The binder covered a patch of strands and loops on a DUF4402 domain-containing protein, where a tyrosine, a phenylalanine, a glycine and an isoleucine lay near two arginines.

The target's sequence was: MKIIKSAIMITGLCMAATPAFAAQESGNAGAEVINPISVTAANDISFGTFVANTASVGYVTIEPENIRSQCSVASCTGLFSPSTFNVTGEPGQAVNVSHIGDSLNPVTFQLTDGTNIITFGLILHTPVLTLDAAGAGSFNIGARLRIPANTPAGNYSGNYWVQVEYQ

The starting design, a 68-residue minibinder, was: EEKEYIIIIEDDKLYLYDLDSGELTLLLEYDAILEVDVDKYGNLFVAAAKKDKDPNSSDGIYATFNLN

A model of the two together, with the target as the first chain:
Amino acid sequence: MKIIKSAIMITGLCMAATPAFAAQESGNAGAEVINPISVTAANDISFGTFVANTASVGYVTIEPENIRSQCSVASCTGLFSPSTFNVTGEPGQAVNVSHIGDSLNPVTFQLTDGTNIITFGLILHTPVLTLDAAGAGSFNIGARLRIPANTPAGNYSGNYWVQVEYQ
Amino acid sequence: EEKEYIIIIEDDKLYLYDLDSGELTLLLEYDAILEVDVDKYGNLFVAAAKKDKDPNSSDGIYATFNLN
């Protein structure tokens, strides 16, 4: 027996005729790609030469404008300078300059002679920088040095960081 | 108009109070807040120490915030 009365299988085609497909529509998308931001140091901060106090904390402050605005230690001499940083990025864009750290994770920078520590904080007078038509800009970083009483004589050095980002 | 702030110091906490919004923000929590200074550009300098440390020593932190 080889012939099955499968004429009922044609009724299955009525289900294939139902419009079960979803409607389709096109959309548009867009994106903007801008130049990556970069920052480089042109020179180091120099606090000059100083003599610590014997009884109290003292301060040496170097302003971004290349002014020693504070010397509350026994003596300040020698050449001093702020640091200059060069920025490149998207022409005409505003850039934020900030110290690395926040209210819950404060950052303290340090100078050391290998044994002793002097702490400092950065000074930024212009936290917003607008890049020029060539995508360039610059800013200066000053600092305030906090010098404990009887800090030993020596050569102190250390590192610091700044951050730049588009607004 | 430039915003105005009040700096509030409790032994282990430093707050910034925004006079315009009335918002109180915790800026720093450390064992003891020793010194706070602000310059005319809005740089805030904070010295803080560990409990039972000499406030004239290098023990602790010297933190900087930009208020602008």

All structures and binding outcomes here were predicted by computation, and none was measured in an assay.

In the starting model, binder Tyr62 lay against the target's Tyr59, Phe120, Arg144 and Arg146. Binder Phe45 rested on the target's Ile123 and Arg144, and binder Asp37 formed a salt bridge with that same arginine. A script made each variant from the template, meaning the best design so far, which was initially the starting design.

Introducing leucine in place of Glu35, threonine in place of Tyr62 and glutamine in place of Phe65 gave looser predicted binding. In the template, Glu35 on strand 4 hydrogen-bonded to target Tyr59, which a leucine side chain cannot do, and Phe65 touched target Ser103. Removing both aromatic rings from strand 6 may also have cost packing, but the variant could not be placed reliably on the target. It was dropped.

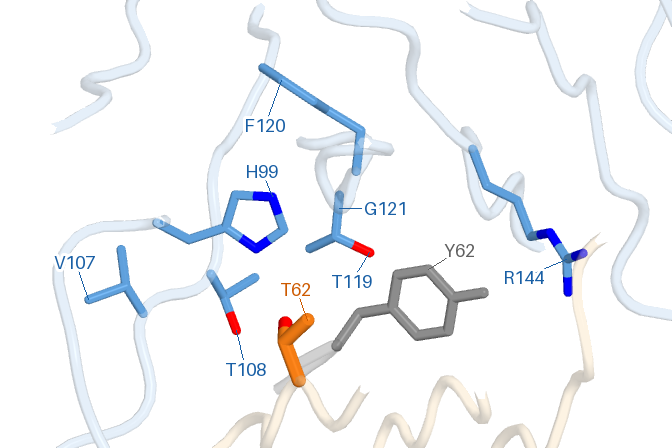
Threonine in place of Tyr62, overlaid on the template's pose near target His99, Val107, Thr108, Thr119, Phe120, Gly121 and Arg144, with the old side chain gray, the new orange and the target's residues blue. Throughout, dashed lines are the polar contacts of just the one model drawn; the description keeps to bonds found in a majority of the models.

With the template as the baseline, tyrosine in place of Leu28, aspartate in place of Leu34 and glutamine in place of Pro55 lowered predicted affinity. Binder Leu28 had rested on target Pro106, Leu34 had grazed target Arg146, and the backbone of Pro55 had hydrogen-bonded to that arginine. Losing proline may have loosened its loop, although no dependable pose emerged to show this. The template stood.

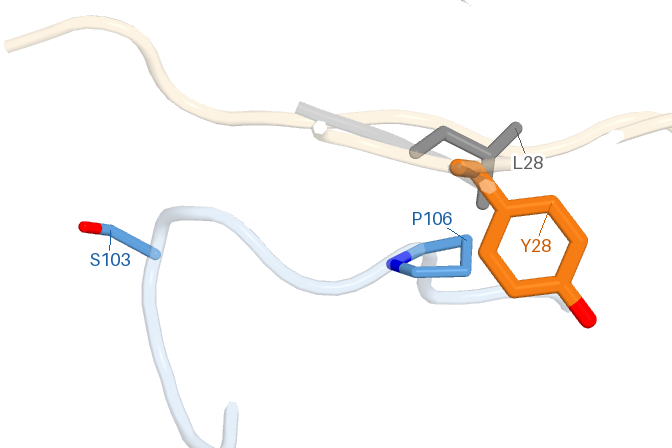
Tyrosine in place of Leu28, with target Ser103 and Pro106.

In terms of binding, the variant with isoleucine in place of Leu28, lysine in place of Tyr62 and aspartate in place of Thr64 was predicted to be impaired. Its pose was uncertain, and it was discarded. On the old geometry, lysine would bring positive charge toward the target's arginines, while aspartate might be poorly solvated where Thr64 had lain against target Gly121.

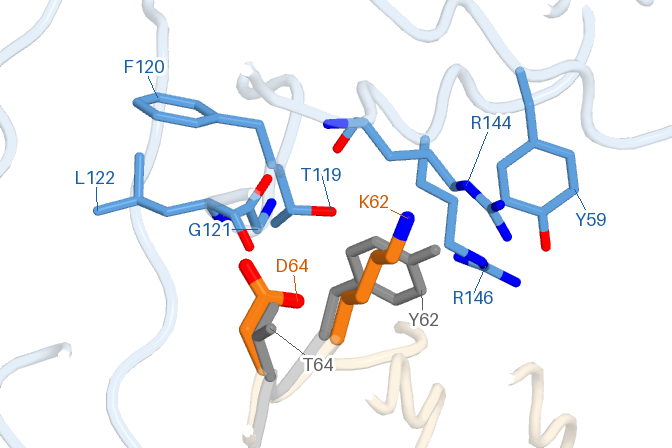
Lysine in place of Tyr62 and aspartate in place of Thr64, overlaid on the template's pose near target Tyr59, Phe120, Gly121, Arg144 and Arg146.

Checked in silico, tyrosine in place of Leu28 with glutamine in place of Tyr41 looked like a downgrade. The ring of binder Tyr41 had leaned on target His125 from a loop, and flexible glutamine may have been a poor substitute. With no trustworthy placement, that explanation could not be separated from the added bulk at position 28. Neither replacement was kept.

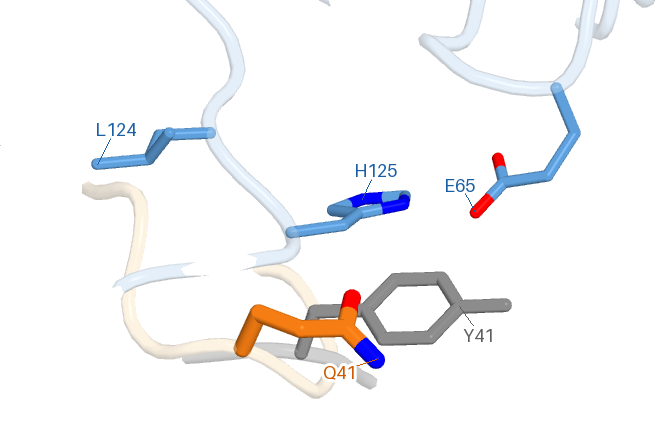
Glutamine in place of Tyr41, with target Glu65, Leu124 and His125.

For aspartate in place of both Tyr41 and Phe45, with serine in place of Asn56, the computed verdict was unfavorable. Binder Phe45 had covered target Ile123, a nonpolar partner ill suited to a carboxylate. Binder Asn56 had hydrogen-bonded to the backbone of target Val57, perhaps beyond serine's reach. The new contacts were unresolved, and the template stayed.

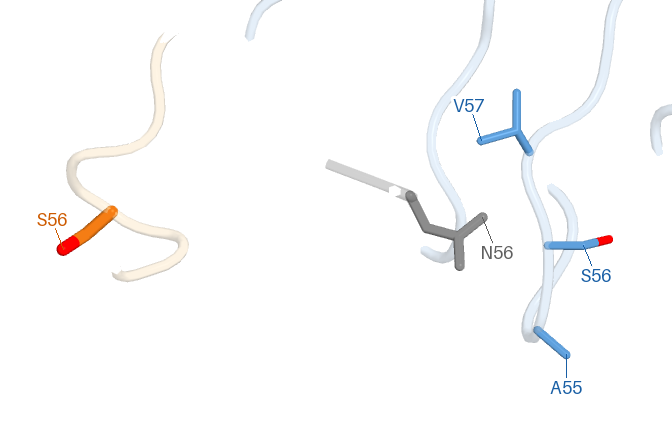
Serine in place of Asn56, overlaid on the template's pose near target Ala55, Ser56 and Val57.

When the binder took on asparagine in place of Asp39 and proline in place of Tyr62, its engagement was predicted to suffer. Neutralizing Asp39 should have eased repulsion from target Glu63. However, the Tyr62 backbone had hydrogen-bonded to target Thr108, and proline, lacking an amide hydrogen, tends to disrupt strands. That may have outweighed any relief in this variant, which found no convincing pose and was set aside.

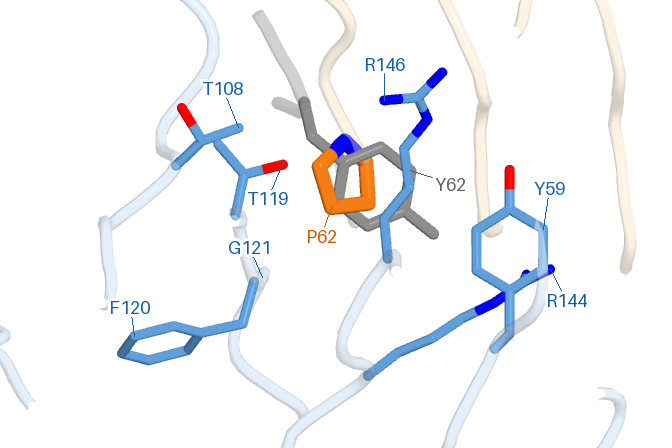
Proline in place of Tyr62, with target Tyr59, Thr108, Phe120, Arg144 and Arg146.

Introducing glycine in place of Ala47, asparagine in place of Pro55 and methionine in place of Ile61 weakened modelled binding. Binder Ala47 and Pro55 had both met target Arg146, and Ile61 had touched target Pro106. All three new residues were more flexible, possibly making the bound shape costlier to hold, but the model gave no firm arrangement to inspect. None was retained.

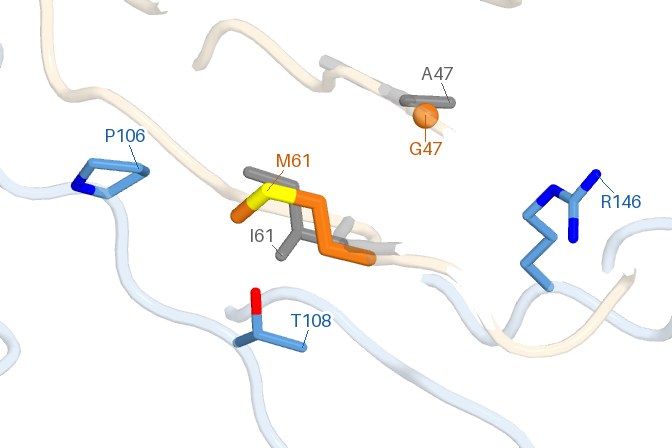
Methionine in place of Ile61 and glycine in place of Ala47, with target Pro106, Thr108 and Arg146.

Relative to the template, lysine in place of Glu35 and leucine in place of Ser57 reduced expected affinity. Lysine reversed the charge of the residue bonded to target Tyr59, plausibly a poor choice on an arginine-bearing surface. Binder Ser57 had held target Arg146 through its backbone, so leucine's effect was unclear, especially without a credible pose. The starting design remained the template.

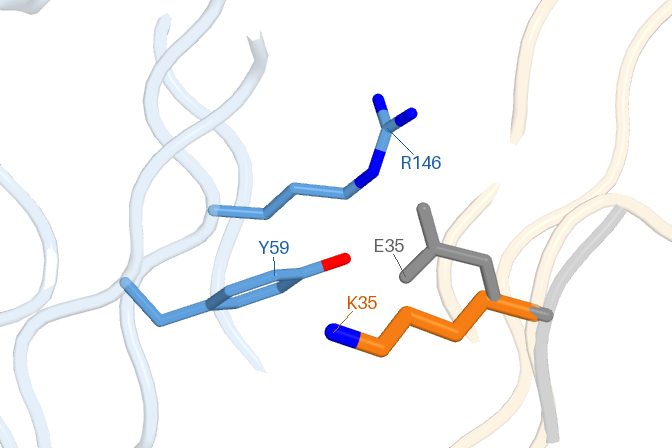
Lysine in place of Glu35, overlaid on the template's pose near target Tyr59 and Arg146.

As for binding, the variant with glutamine in place of Lys40 and phenylalanine in place of Tyr62 was predicted to be greatly improved. Loop position 40 made no lasting target contact in either form. Phe62 kept the ring's packing against target Tyr59, Phe120, Arg144 and Arg146, but lost the backbone hydrogen bond to target Thr108. Binder Thr64 gained a hydrogen bond to the backbone of target Val107, while Leu28 eased off target Pro106 and Glu35 released target Tyr59. Shedding the hydroxyl may have let the ring and its strand settle better, though neither replacement was tested alone. This variant became the template.

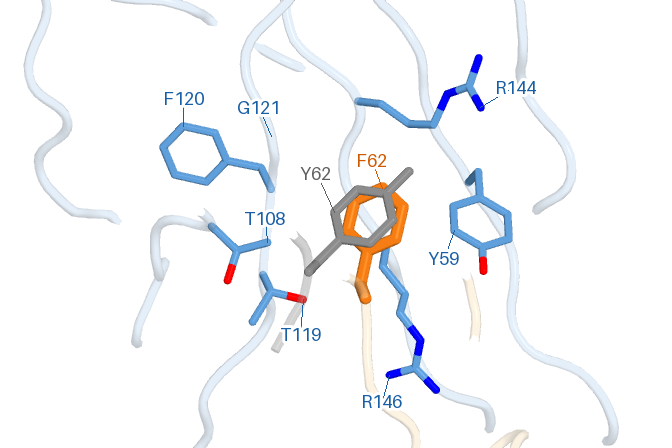
Phenylalanine in place of Tyr62, with target Tyr59, Thr108, Phe120, Arg144 and Arg146.

Examined computationally, threonine in place of Asp12, alanine in place of Gly42 and serine in place of Ala47 looked like an upgrade. On strand 5, Ala47 had only brushed target Tyr59, whereas serine, still small but carrying a hydroxyl, hydrogen-bonded to it. Binder Asn66 also came to rest on target His99. Positions 12 and 42 had no consistent target contact, but could have helped indirectly. All three replacements entered the template.

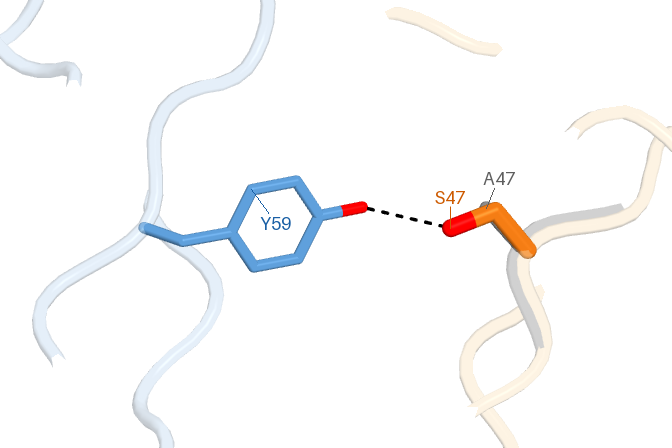
Serine in place of Ala47, with target Tyr59.

For aspartate in place of Lys50 and serine in place of Thr64, the predicted verdict was strongly unfavorable. Thr64 had paired backbone to backbone with target Val107, bonded to that backbone through its hydroxyl, and packed against target Thr108 and Gly121. Serine kept the pairing and the Gly121 contact, but left Thr108 and bonded instead to the backbone of target Leu122. Threonine's methyl group may therefore have supplied packing and helped aim the hydroxyl. Loop position 50 formed no stable contact. Binder Ser47 ceded target Tyr59 to Glu35 and Asn66 left target His99, and new loop contacts evidently did not compensate. The template was unchanged.

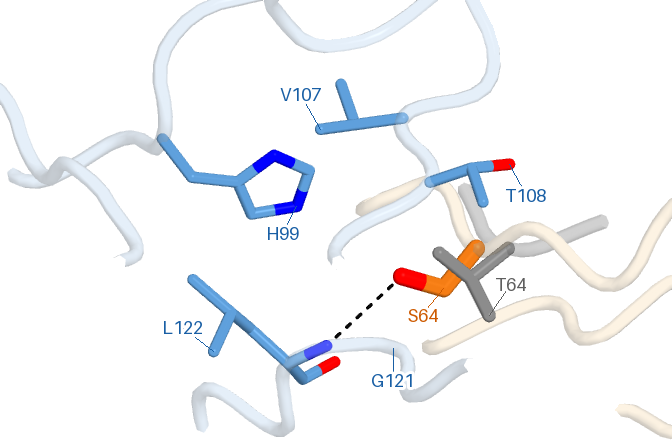
Serine in place of Thr64, with target His99, Val107, Thr108, Gly121 and Leu122.

When the binder took on aspartate in place of Leu34, lysine in place of Ile61 and serine in place of Thr64, its modelled engagement was severely impaired. Ser64 lost its hold on target Val107 altogether and bonded to the backbone of target Leu122. Lys61 merely skimmed target Pro106, and position 34 had no regular partner before or after. Binder Leu27 and Asn66 also left target Leu104 and His99, suggesting a shifted interface. The variant was rejected.

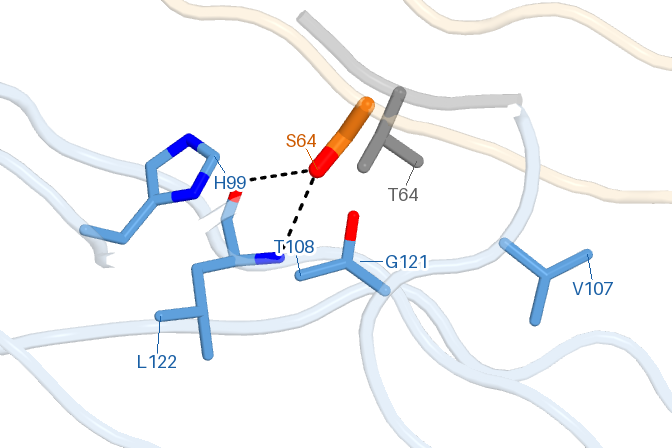
Serine in place of Thr64, near target His99, Val107, Thr108, Gly121 and Leu122.

Introducing arginine in place of Ser58, serine in place of Gly60 and glutamine in place of Asn68 gave much looser predicted binding. Among these loop residues, Arg58 only grazed target Asn116, Ile117 and Pro148, Ser60 gained a hydrogen bond to target Arg146, and Gln68 preserved the contact with target Pro127. Binder Leu27 and Ser47 lost target Leu104 and Tyr59. The local contacts did not explain so large a decline, and the template stood.

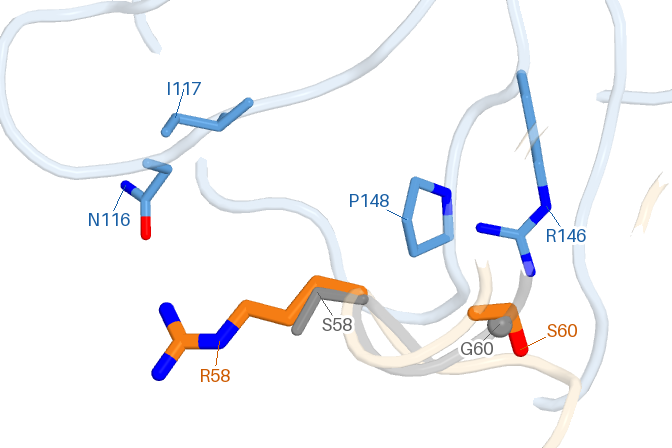
Arginine in place of Ser58 and serine in place of Gly60, with target Asn116, Ile117, Arg146 and Pro148.

Against the template, phenylalanine in place of Leu28 and isoleucine in place of Phe65 lowered computed affinity. On strand 3, Phe28 sat more fully on target Pro106 than leucine had. Ile65 kept target Leu104 and Pro106 but lost Asn105 between them, suggesting that a broad ring spanned this loop better. Neither replacement was carried forward.

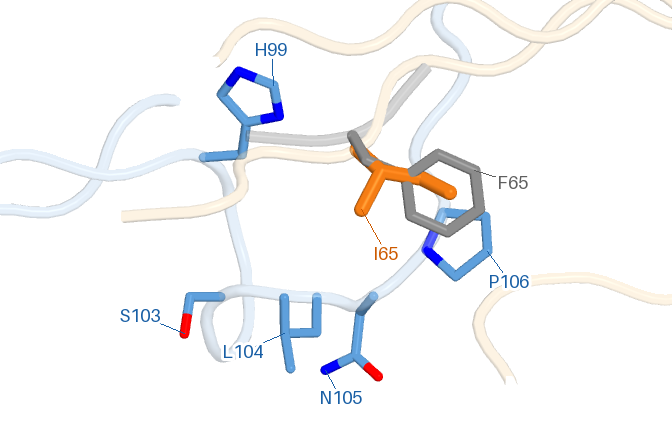
Isoleucine in place of Phe65, with target His99, Ser103, Leu104, Asn105 and Pro106.

In binding terms, the variant with leucine in place of Phe45, asparagine in place of Ser47 and valine in place of Phe62 was predicted to be far poorer. Leu45 no longer reached target Gly121, and Asn47 touched target Tyr59 without a hydrogen bond. Val62 retained most of the ring's neighbors and added backbone bonds to target Thr108 and Thr119, while binder Asn56 lost its backbone pairing with target Ala149. The smaller side chains at 45 and 62 probably filled the interface less completely. This variant was dropped.

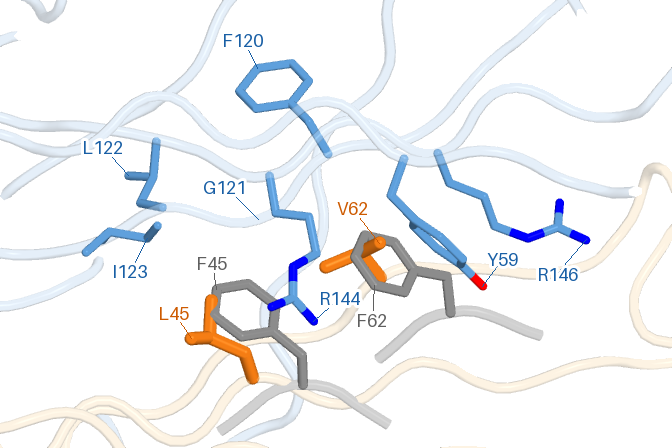
Valine in place of Phe62 and leucine in place of Phe45, with target Tyr59, Phe120, Gly121, Ile123, Arg144 and Arg146.

Checked in silico, lysine in place of Ile61 with serine in place of Thr64 looked like a step down. Position 61 had no persistent contact either way. Ser64 preserved the hydrogen bonding to target Val107 but lost the packing against target Thr108 and Gly121, hinting that hydrogen bonds alone were insufficient. Binder Leu27 and Asn66 again lost their partners, and the template stayed.

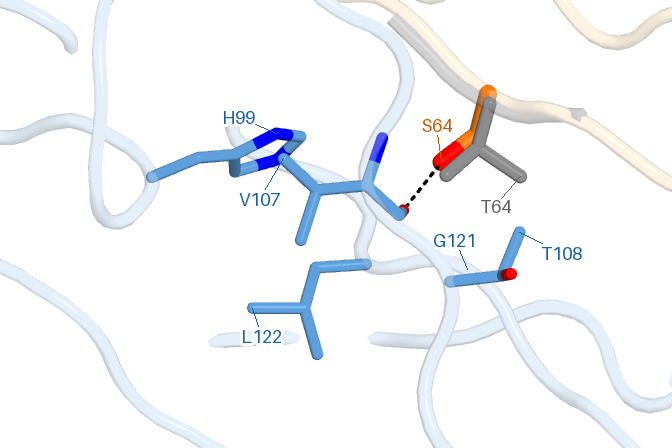
Serine in place of Thr64, beside target His99, Val107, Thr108, Gly121 and Leu122.

For aspartate in place of Leu34 with serine in place of Thr64, the modelled verdict was heavily unfavorable. Ser64 kept its side-chain bond to target Val107 and its contact with target Gly121, but lost the backbone pairing and the packing against target Thr108. Asp34 found no steady partner. Yet the two earlier Lys61 variants differed only at position 34, and the one with aspartate fared worse, perhaps because the charge unsettled the binder's own strand 4. Neither replacement was adopted.

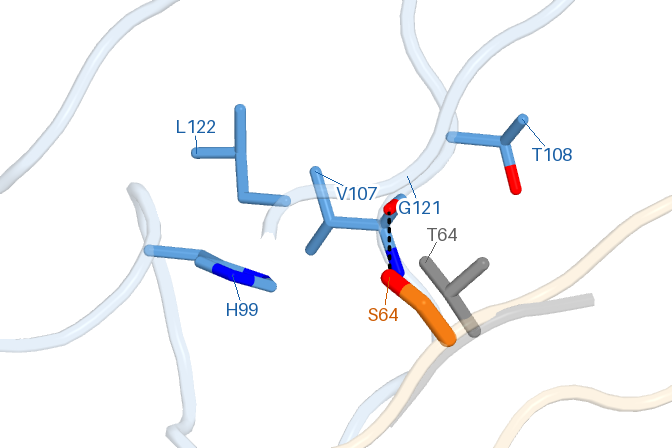
Serine in place of Thor64, shown with target His99, Val107, Thr108, Gly121 and Leu122.

The best design overall carried Thr12, Gln40, Ala42, Ser47 and Phe62. It had a confidently modelled interface and was predicted to bind far better than the start.

Its sequence was: EEKEYIIIIEDTKLYLYDLDSGELTLLLEYDAILEVDVDQYANLFVSAAKKDKDPNSSDGIFATFNLN

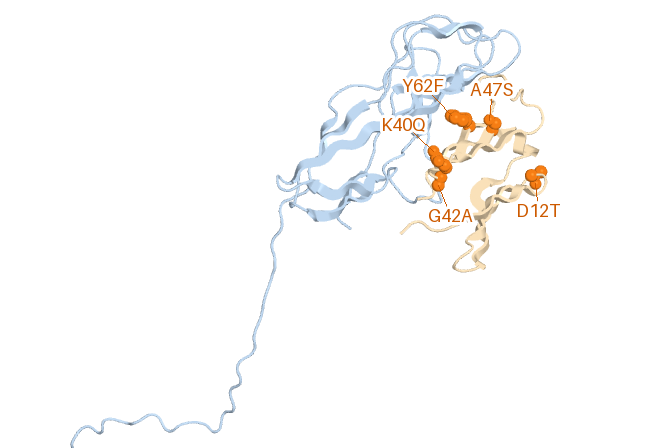
The whole final complex, with the target pale blue, the binder pale orange and the side chains that differ from the start as orange spheres.

Although the replacements came in groups, the predictions favored an interface carried by binder strands 5 and 6. They preferred phenylalanine at 62 against the target's aromatic residues and arginines, at 45 over target Ile123, and at 65 along target Leu104 to Pro106. They also favored threonine at 64, combining packing with hydrogen bonds to target Val107, and serine at 47 facing target Tyr59. Around these, the best model retained the salt bridge from Asp37 to target Arg144, Tyr41 against target His125, and backbone bonds from loop positions 55 and 57 to target Arg146. The predictions disfavored designs that gave up the interface rings, shortened or charged Thr64, or put aspartate at 34, even when new hydrogen bonds appeared in exchange.